Designing a nanobody against a 2Fe-2S ferredoxin

The target is a 2Fe-2S ferredoxin from Nitrobacteraceae, a small iron-sulfur electron carrier, and the binder is a 118-residue nanobody. All structures and binding effects described here are predicted by computer rather than measured in a laboratory.

Target sequence: MAKINFTDHAGTTRTVDAETGSTVMEAAIRNAIPGIEAECGGACACATCHVYVDEAWRAKVGDPTPMEEDMLDFGYDVRPNSRLSCQIKVTDELDGLVVSTPERQA

Starting nanobody: QVQLQESGGGLVQAGGSLRLSCAASAADFSTYTMGWYRQAPGKERAAAAAAFSNGGTVAADSVKGRFTISRDNAKNTVYLQMNSLKPEDTAVYYCAAFSLTPPLTAYWGQGTQVTVSS

Predicted structure:
Amino acid sequence: MAKINFTDHAGTTRTVDAETGSTVMEAAIRNAIPGIEAECGGACACATCHVYVDEAWRAKVGDPTPMEEDMLDFGYDVRPNSRLSCQIKVTDELDGLVVSTPERQA
Amino acid sequence: QVQLQESGGGLVQAGGSLRLSCAASAADFSTYTMGWYRQAPGKERAAAAAAFSNGGTVAADSVKGRFTISRDNAKNTVYLQMNSLKPEDTAVYYCAAFSLTPPLTAYWGQGTQVTVSS
Repeated sequence: MAKINFTDHAGTTRTVDAETGSTVMEAAIRNAIPGIEAECGGACACATCHVYVDEAWRAKVGDPTPMEEDMLDFGYDVRPNSRLSCQIKVTDELDGLVVSTPERQA
Repeated sequence: QVQLQESGGGLVQAGGSLRLSCAASAADFSTYTMGWYRQAPGKERAAAAAAFSNGGTVAADSVKGRFTISRDNAKNTVYLQMNSLKPEDTAVYYCAAFSLTPPLTAYWGQGTQVTVSS
């Protein structure tokens, strides 16, 4: 288990427990985090899982692959610290991870 | 393995229209995010439009209102309707398919040339 902190665009932070081996998106959906919607039924059916990784955590989370960068090109307000949360695997090293959600998804 | 084949490119006068097609050889085509990208001579490849598996679409600001992406899951095909074409739309257009199951996988077509003359 690792704790993940989600800060929404209004500045409210919600901390959830995530299972090691799951994804950040799965933790967000399971805990009804605003800004990462369950509208796609929890399947990998939509690319509405964009988050910003806190600068202190970027090295541990790692950079997107070129393929993920191509997908992020369609995202809303993409920044150097943007990731698709479905691509961030939860590990024990990510306990305390801080991410924030954009104002909206693409 | 997914294979993508674009068609429909060609030479067209400014103000004209063109419809690109991309046929996919994919099991579970409906689960992929499909995209169109373009690369003009001497420039980096740029995103043009995407059709998500949930039915949502997005278009780059430079083509919004002029380009419309659509998909037909029964035919494993994605389309790009390009209207009001401008010379700056001249590029090789690439179809892409993205599987979001980690690790994210992308498949690319070979591209189709669109040339818009003034």

The site on the target combines a helical stretch, including M67, D70, M71 and F74, with loops carrying C44 to T48 and C86 to K89. The nanobody meets it with its framework and its binding loops, CDR1, CDR2 and CDR3. Numbering is sequential along each chain, not by an antibody scheme.

Each mutant is compared with the current lead, initially the starting nanobody, and its edits carry forward only if it ranks better.

Q: What happens with L to I at position 100, in CDR3?

A: The mutant ranks worse. Leucine packs against target C44 and M71 and forms a backbone hydrogen bond to Q87. Isoleucine trades these for packing on A43 and a backbone bond to C44, while binder L104 loses its packing on Q87. Branching nearer the backbone may shift the loop.

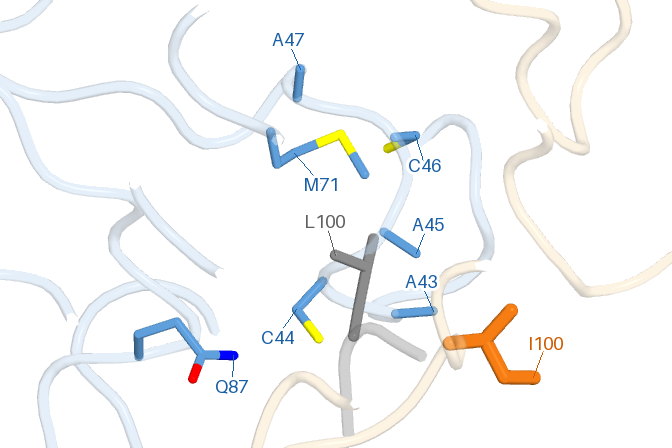
L to I at position 100 near target C44, M71 and Q87, with the old side chain gray, the new one orange and target residues blue. Only one of the repeated predictions is pictured each time, with dashes for its possible hydrogen bonds; a bond that most other predictions lack is treated as absent in the text.

Q: How does F to N at position 98, in CDR3, fare?

A: It ranks far worse. Phenylalanine lies against target D70 and M71, whereas the asparagine mutant cannot be placed reliably on the target. A small polar group probably cannot replace the ring's broad surface.

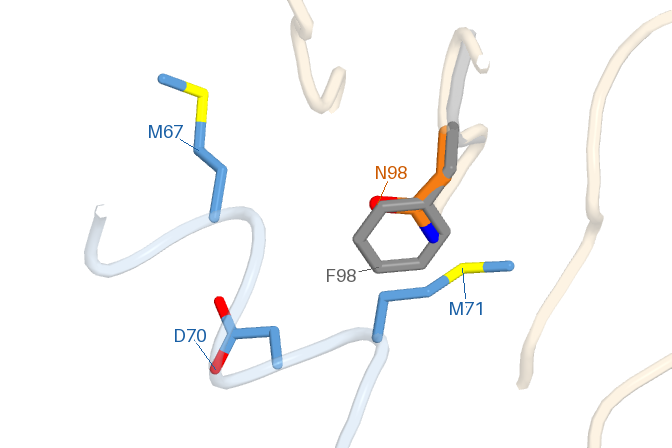
F to N at position 98, overlaid on the earlier pose, near target D70 and M71.

Q: What about F to Y at position 52, in CDR2?

A: The ranking is about the same. The ring's contact moves from target A47 to C46, and the added hydroxyl brings no evident benefit.

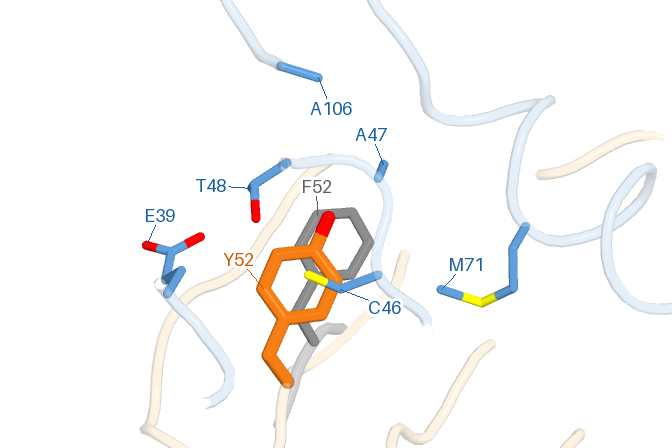
F to Y at position 52, near target C46 and A47.

Q: What follows from A to D at position 50, in CDR2?

A: This edit is computed to be strongly unfavorable. Alanine sits against target F74, and aspartate leaves the binding arrangement uncertain. A larger, charged group likely fits poorly beside that nonpolar ring.

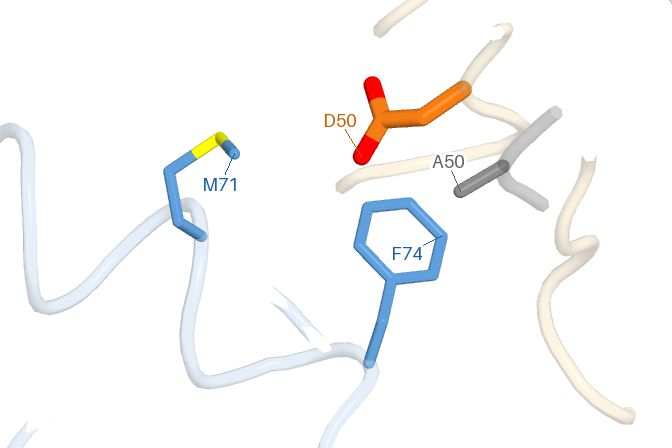
A to D at position 50, near target M71 and F74.

Q: What does V to P at position 58, in CDR2, do?

A: It is computed to be roughly neutral. Proline keeps valine's contact with target F74, and binder F52 picks up target T48 without a clear gain.

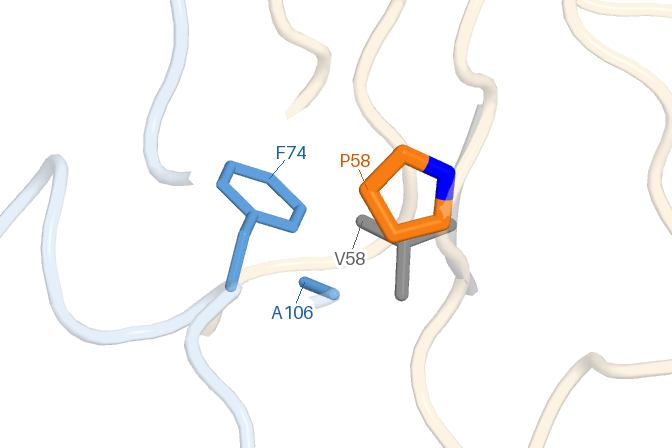
V to P at position 58, near target F74.

Q: How does T to I at position 33, in CDR1, compare?

A: It ranks worse. Isoleucine retains threonine's packing on target M71 and adds A45 and C46, so lost contacts do not explain the result. A bulkier nonpolar group may suit that loop's polar backbone poorly.

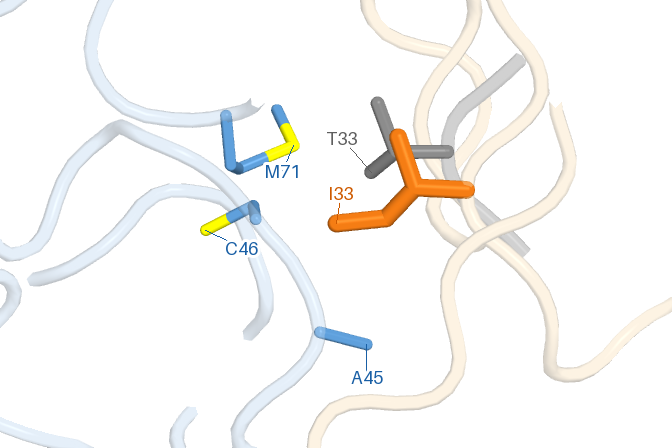
T to I at position 33, near target A45, C46 and M71.

Q: And A to V at position 50, in CDR2?

A: The mutant ranks far worse. Alanine's fit against target F74 gives way to a complex with no dependable placement. Since uncharged valine fares as badly as aspartate, lack of room is a likely explanation for both.

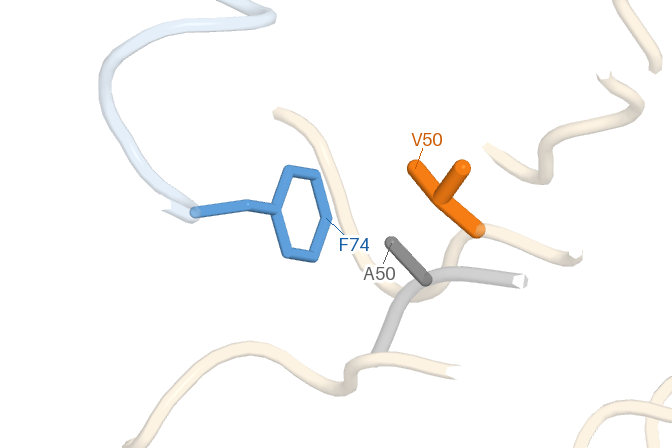
A to V at position 50, near target F74.

Q: What comes of pairing T to S at position 101 with A to G at position 106, both in CDR3?

A: Together they leave the ranking about level. Residue 101 only grazes target C44 and Q87 in either form, and glycine loosens alanine's contact with M67. Neither trimmed methyl group seems essential, though the edits are not tested separately.

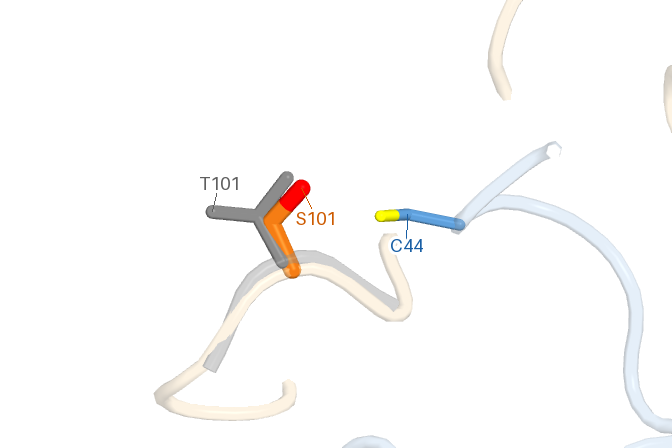
T to S at position 101, near target C44.

Q: Where does V to A at position 58, in CDR2, land?

A: It ranks alongside the current lead. Alanine still reaches target F74, suggesting that valine's extra bulk contributes little.

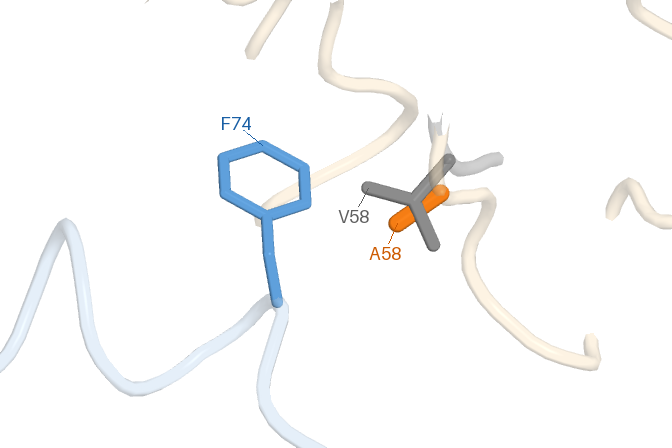
V to A at position 58, near target F74.

Q: What is the effect of L to Y at position 100, in CDR3?

A: It is computed to be unfavorable. Leucine contacts target C44, M71 and Q87, but the tyrosine mutant's placement is too uncertain to describe. Taken with isoleucine, this suggests a preference for leucine's particular shape.

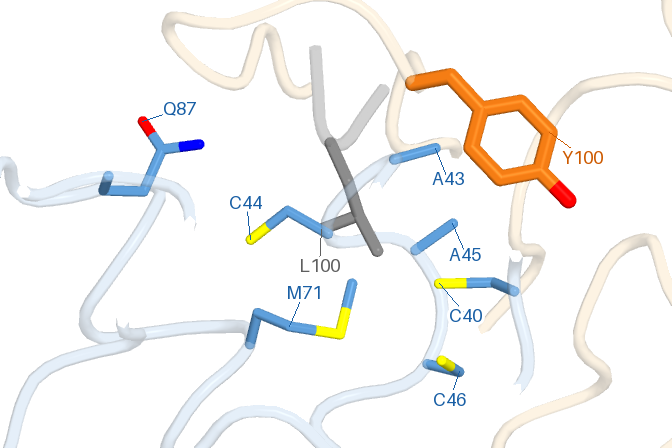
L to Y at position 100, near target C44, M71 and Q87.

Q: How does P to Y at position 102, in CDR3, turn out?

A: It ranks better and becomes the current lead. Proline packs on target Q87, while tyrosine spans Q87 and K89, plausibly because a flat ring can rest along their long side chains. The backbone hydrogen bond to Q87 from binder L100 passes to T101, so loop adjustment may also contribute.

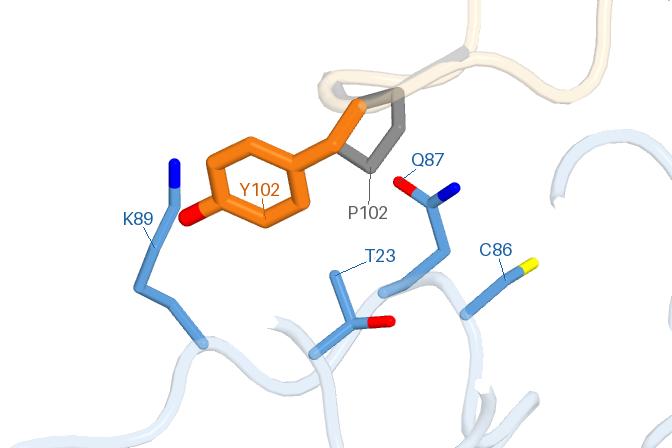
P to Y at position 102, near target T23, Q87 and K89.

Q: What happens with F to Y at position 98, in CDR3?

A: This mutant ranks worse. The ring keeps target M71 but loses D70. As with asparagine, polarity appears to be a poor match here.

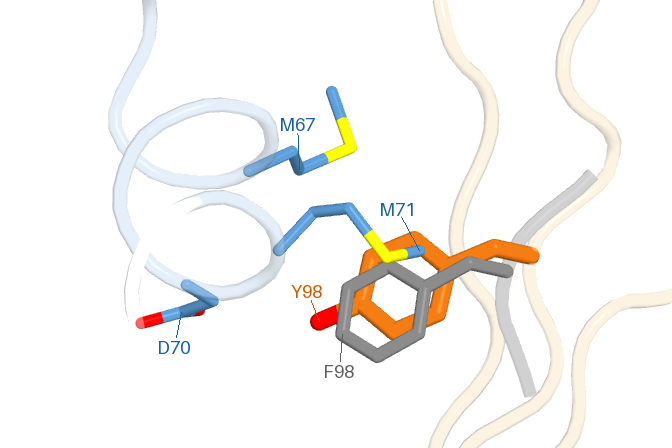
F to Y at position 98, near target D70 and M71.

Q: What about L to T at position 104, in CDR3?

A: The edit is computed to be strongly unfavorable. Leucine packs on target M67, M71 and Q87, with a backbone hydrogen bond to Q87. Threonine still hydrogen-bonds to Q87 but packs only on M67, probably being too short and polar to fill the space.

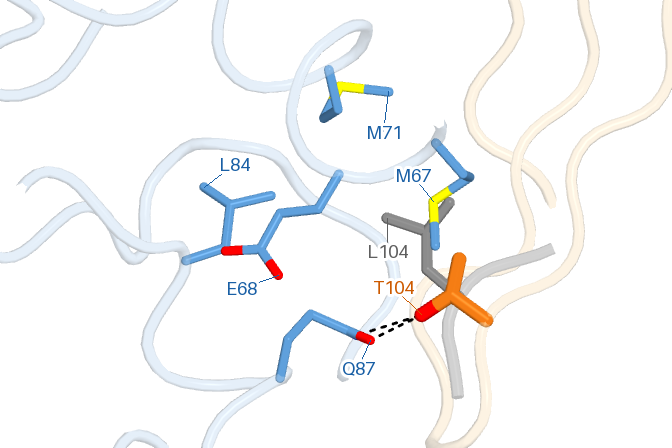
L to T at position 104, near target M67, M71 and Q87.

Q: How does V to T at position 58, in CDR2, fare?

A: The ranking barely moves. Threonine preserves the contact with target F74, and binder A47 gains target D73. This position appears to accept various small side chains.

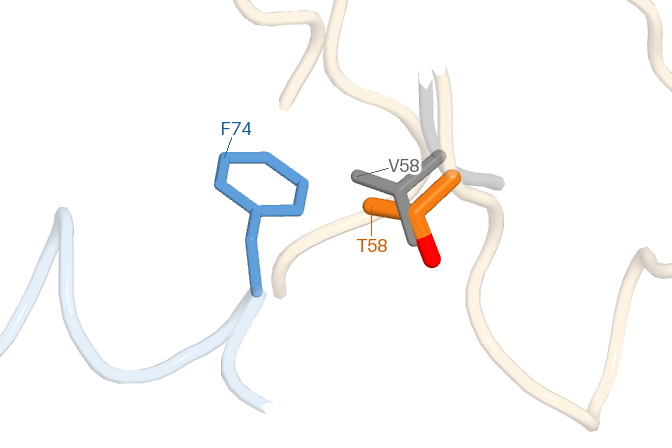
V to T at position 58, near target F74.

Q: What does T to I at position 105, in CDR3, do?

A: It ranks about the same. Both residues merely brush target M67, so their difference in polarity probably matters little.

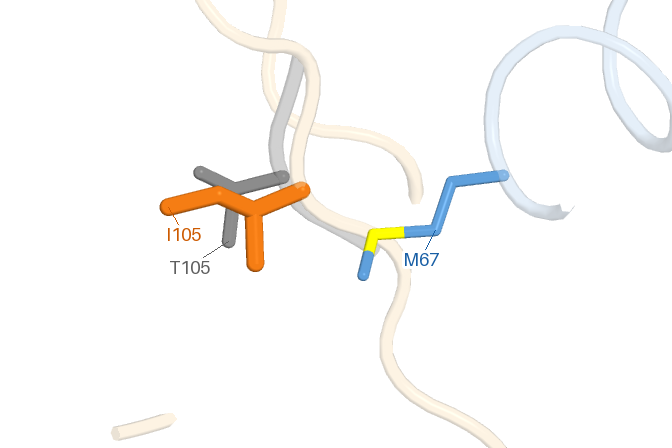
T to I at position 105, near target M67.

Q: What comes of combining T to D at position 33, in CDR1, with L to M at position 104, in CDR3?

A: The pair is computed to be favorable, and both edits join Y102 in the current lead. Aspartate keeps target M71 and adds a hydrogen bond to the backbone of C46, which isoleucine's side chain could not offer. Flexible methionine retains leucine's contacts and also reaches C46. Elsewhere, binder N54 gains target A45 and binder L100 loses target M71. Neither edit is tested alone, so the credit cannot be divided.

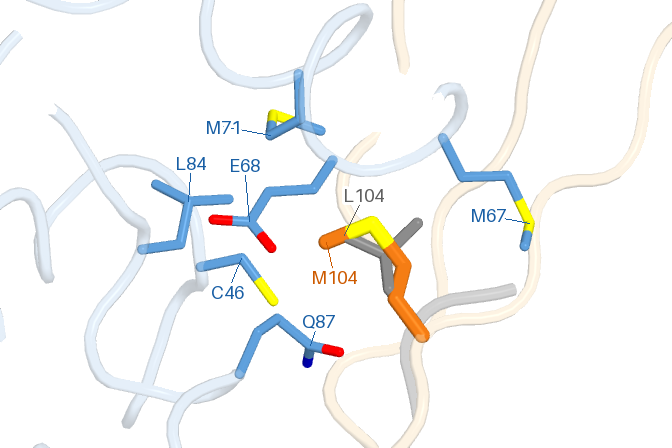
L to M at position 104, near target C46, M67, M71 and Q87.

Q: How does S to L at position 99, in CDR3, compare?

A: It ranks better, so L99 enters the current lead. Serine skims target C46, and leucine makes no lasting contact with the target. However, binder L100 regains target M71, and binder M104 exchanges target C46 for E68. The benefit may be indirect, through loop shape, but the contacts do not settle this.

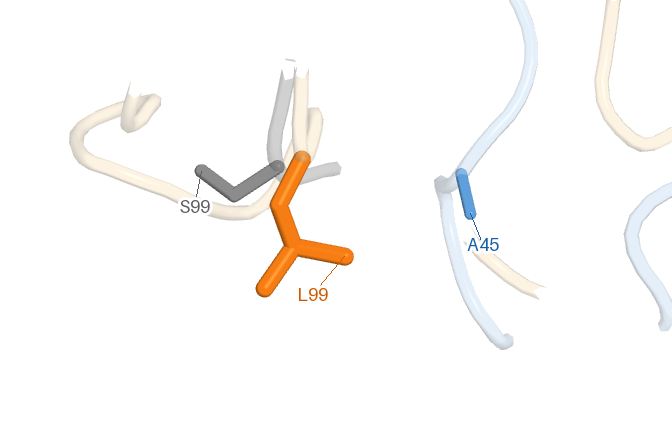
S to L at position 99, near target A45.

Q: What follows from M to W at position 104, in CDR3?

A: It ranks far worse. Tryptophan keeps methionine's contacts with target M67, E68 and Q87 and adds M71 and L84. Yet binder D33 and L100 lose target M71, and binder F98 loses target D70. The bulky ring seems to gain its contacts by displacing its neighbors.

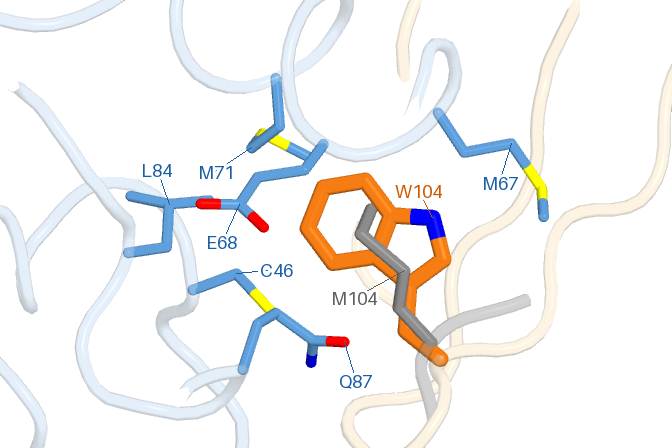
M to W at position 104, near target M67, M71, L84 and Q87.

The best design carries T to D at position 33, S to L at position 99, P to Y at position 102 and L to M at position 104. It ranks far better than the start, with a confidently predicted interface.

Final nanobody: QVQLQESGGGLVQAGGSLRLSCAASAADFSTYDMGWYRQAPGKERAAAAAAFSNGGTVAADSVKGRFTISRDNAKNTVYLQMNSLKPEDTAVYYCAAFLLTYPMTAYWGQGTQVTVSS

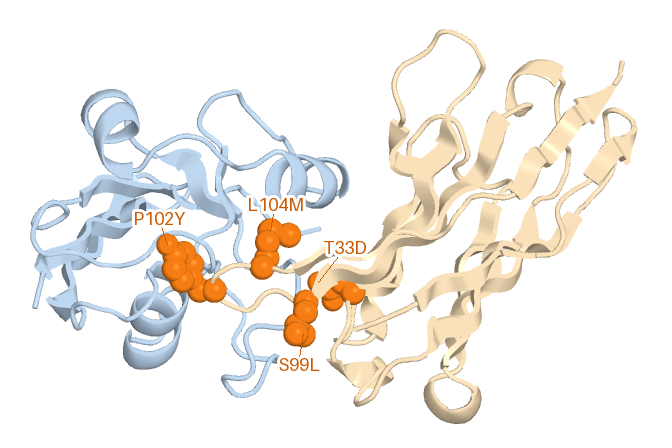
The final complex, with the target pale blue, the binder pale orange and side chains that differ from the start as orange spheres.

For this target, the predictions favor close nonpolar packing around its M67, M71 and F74. On the binder, that means phenylalanine at 98, leucine at 100, a medium-sized nonpolar side chain at 104 and tiny alanine at 50. They also favor tyrosine at 102, lying against target T23, Q87 and K89, and leucine at 99, perhaps as loop support. Aspartate at 33 is favored together with methionine at 104, although its hydrogen bond to target C46 is absent from the final model.

The final interface also holds backbone hydrogen bonds from binder 101 and 104 to target Q87. Framework Y37, R45 and W108 surround target D70, with R45 forming a salt bridge, though none of these binder residues is varied.

Binder positions 52, 58, 101, 105 and 106 tolerate the modest changes tried. The predictions argue against larger residues at 50, polar groups at 98, isoleucine at 33, isoleucine or tyrosine at 100, and a short polar or very bulky side chain at 104.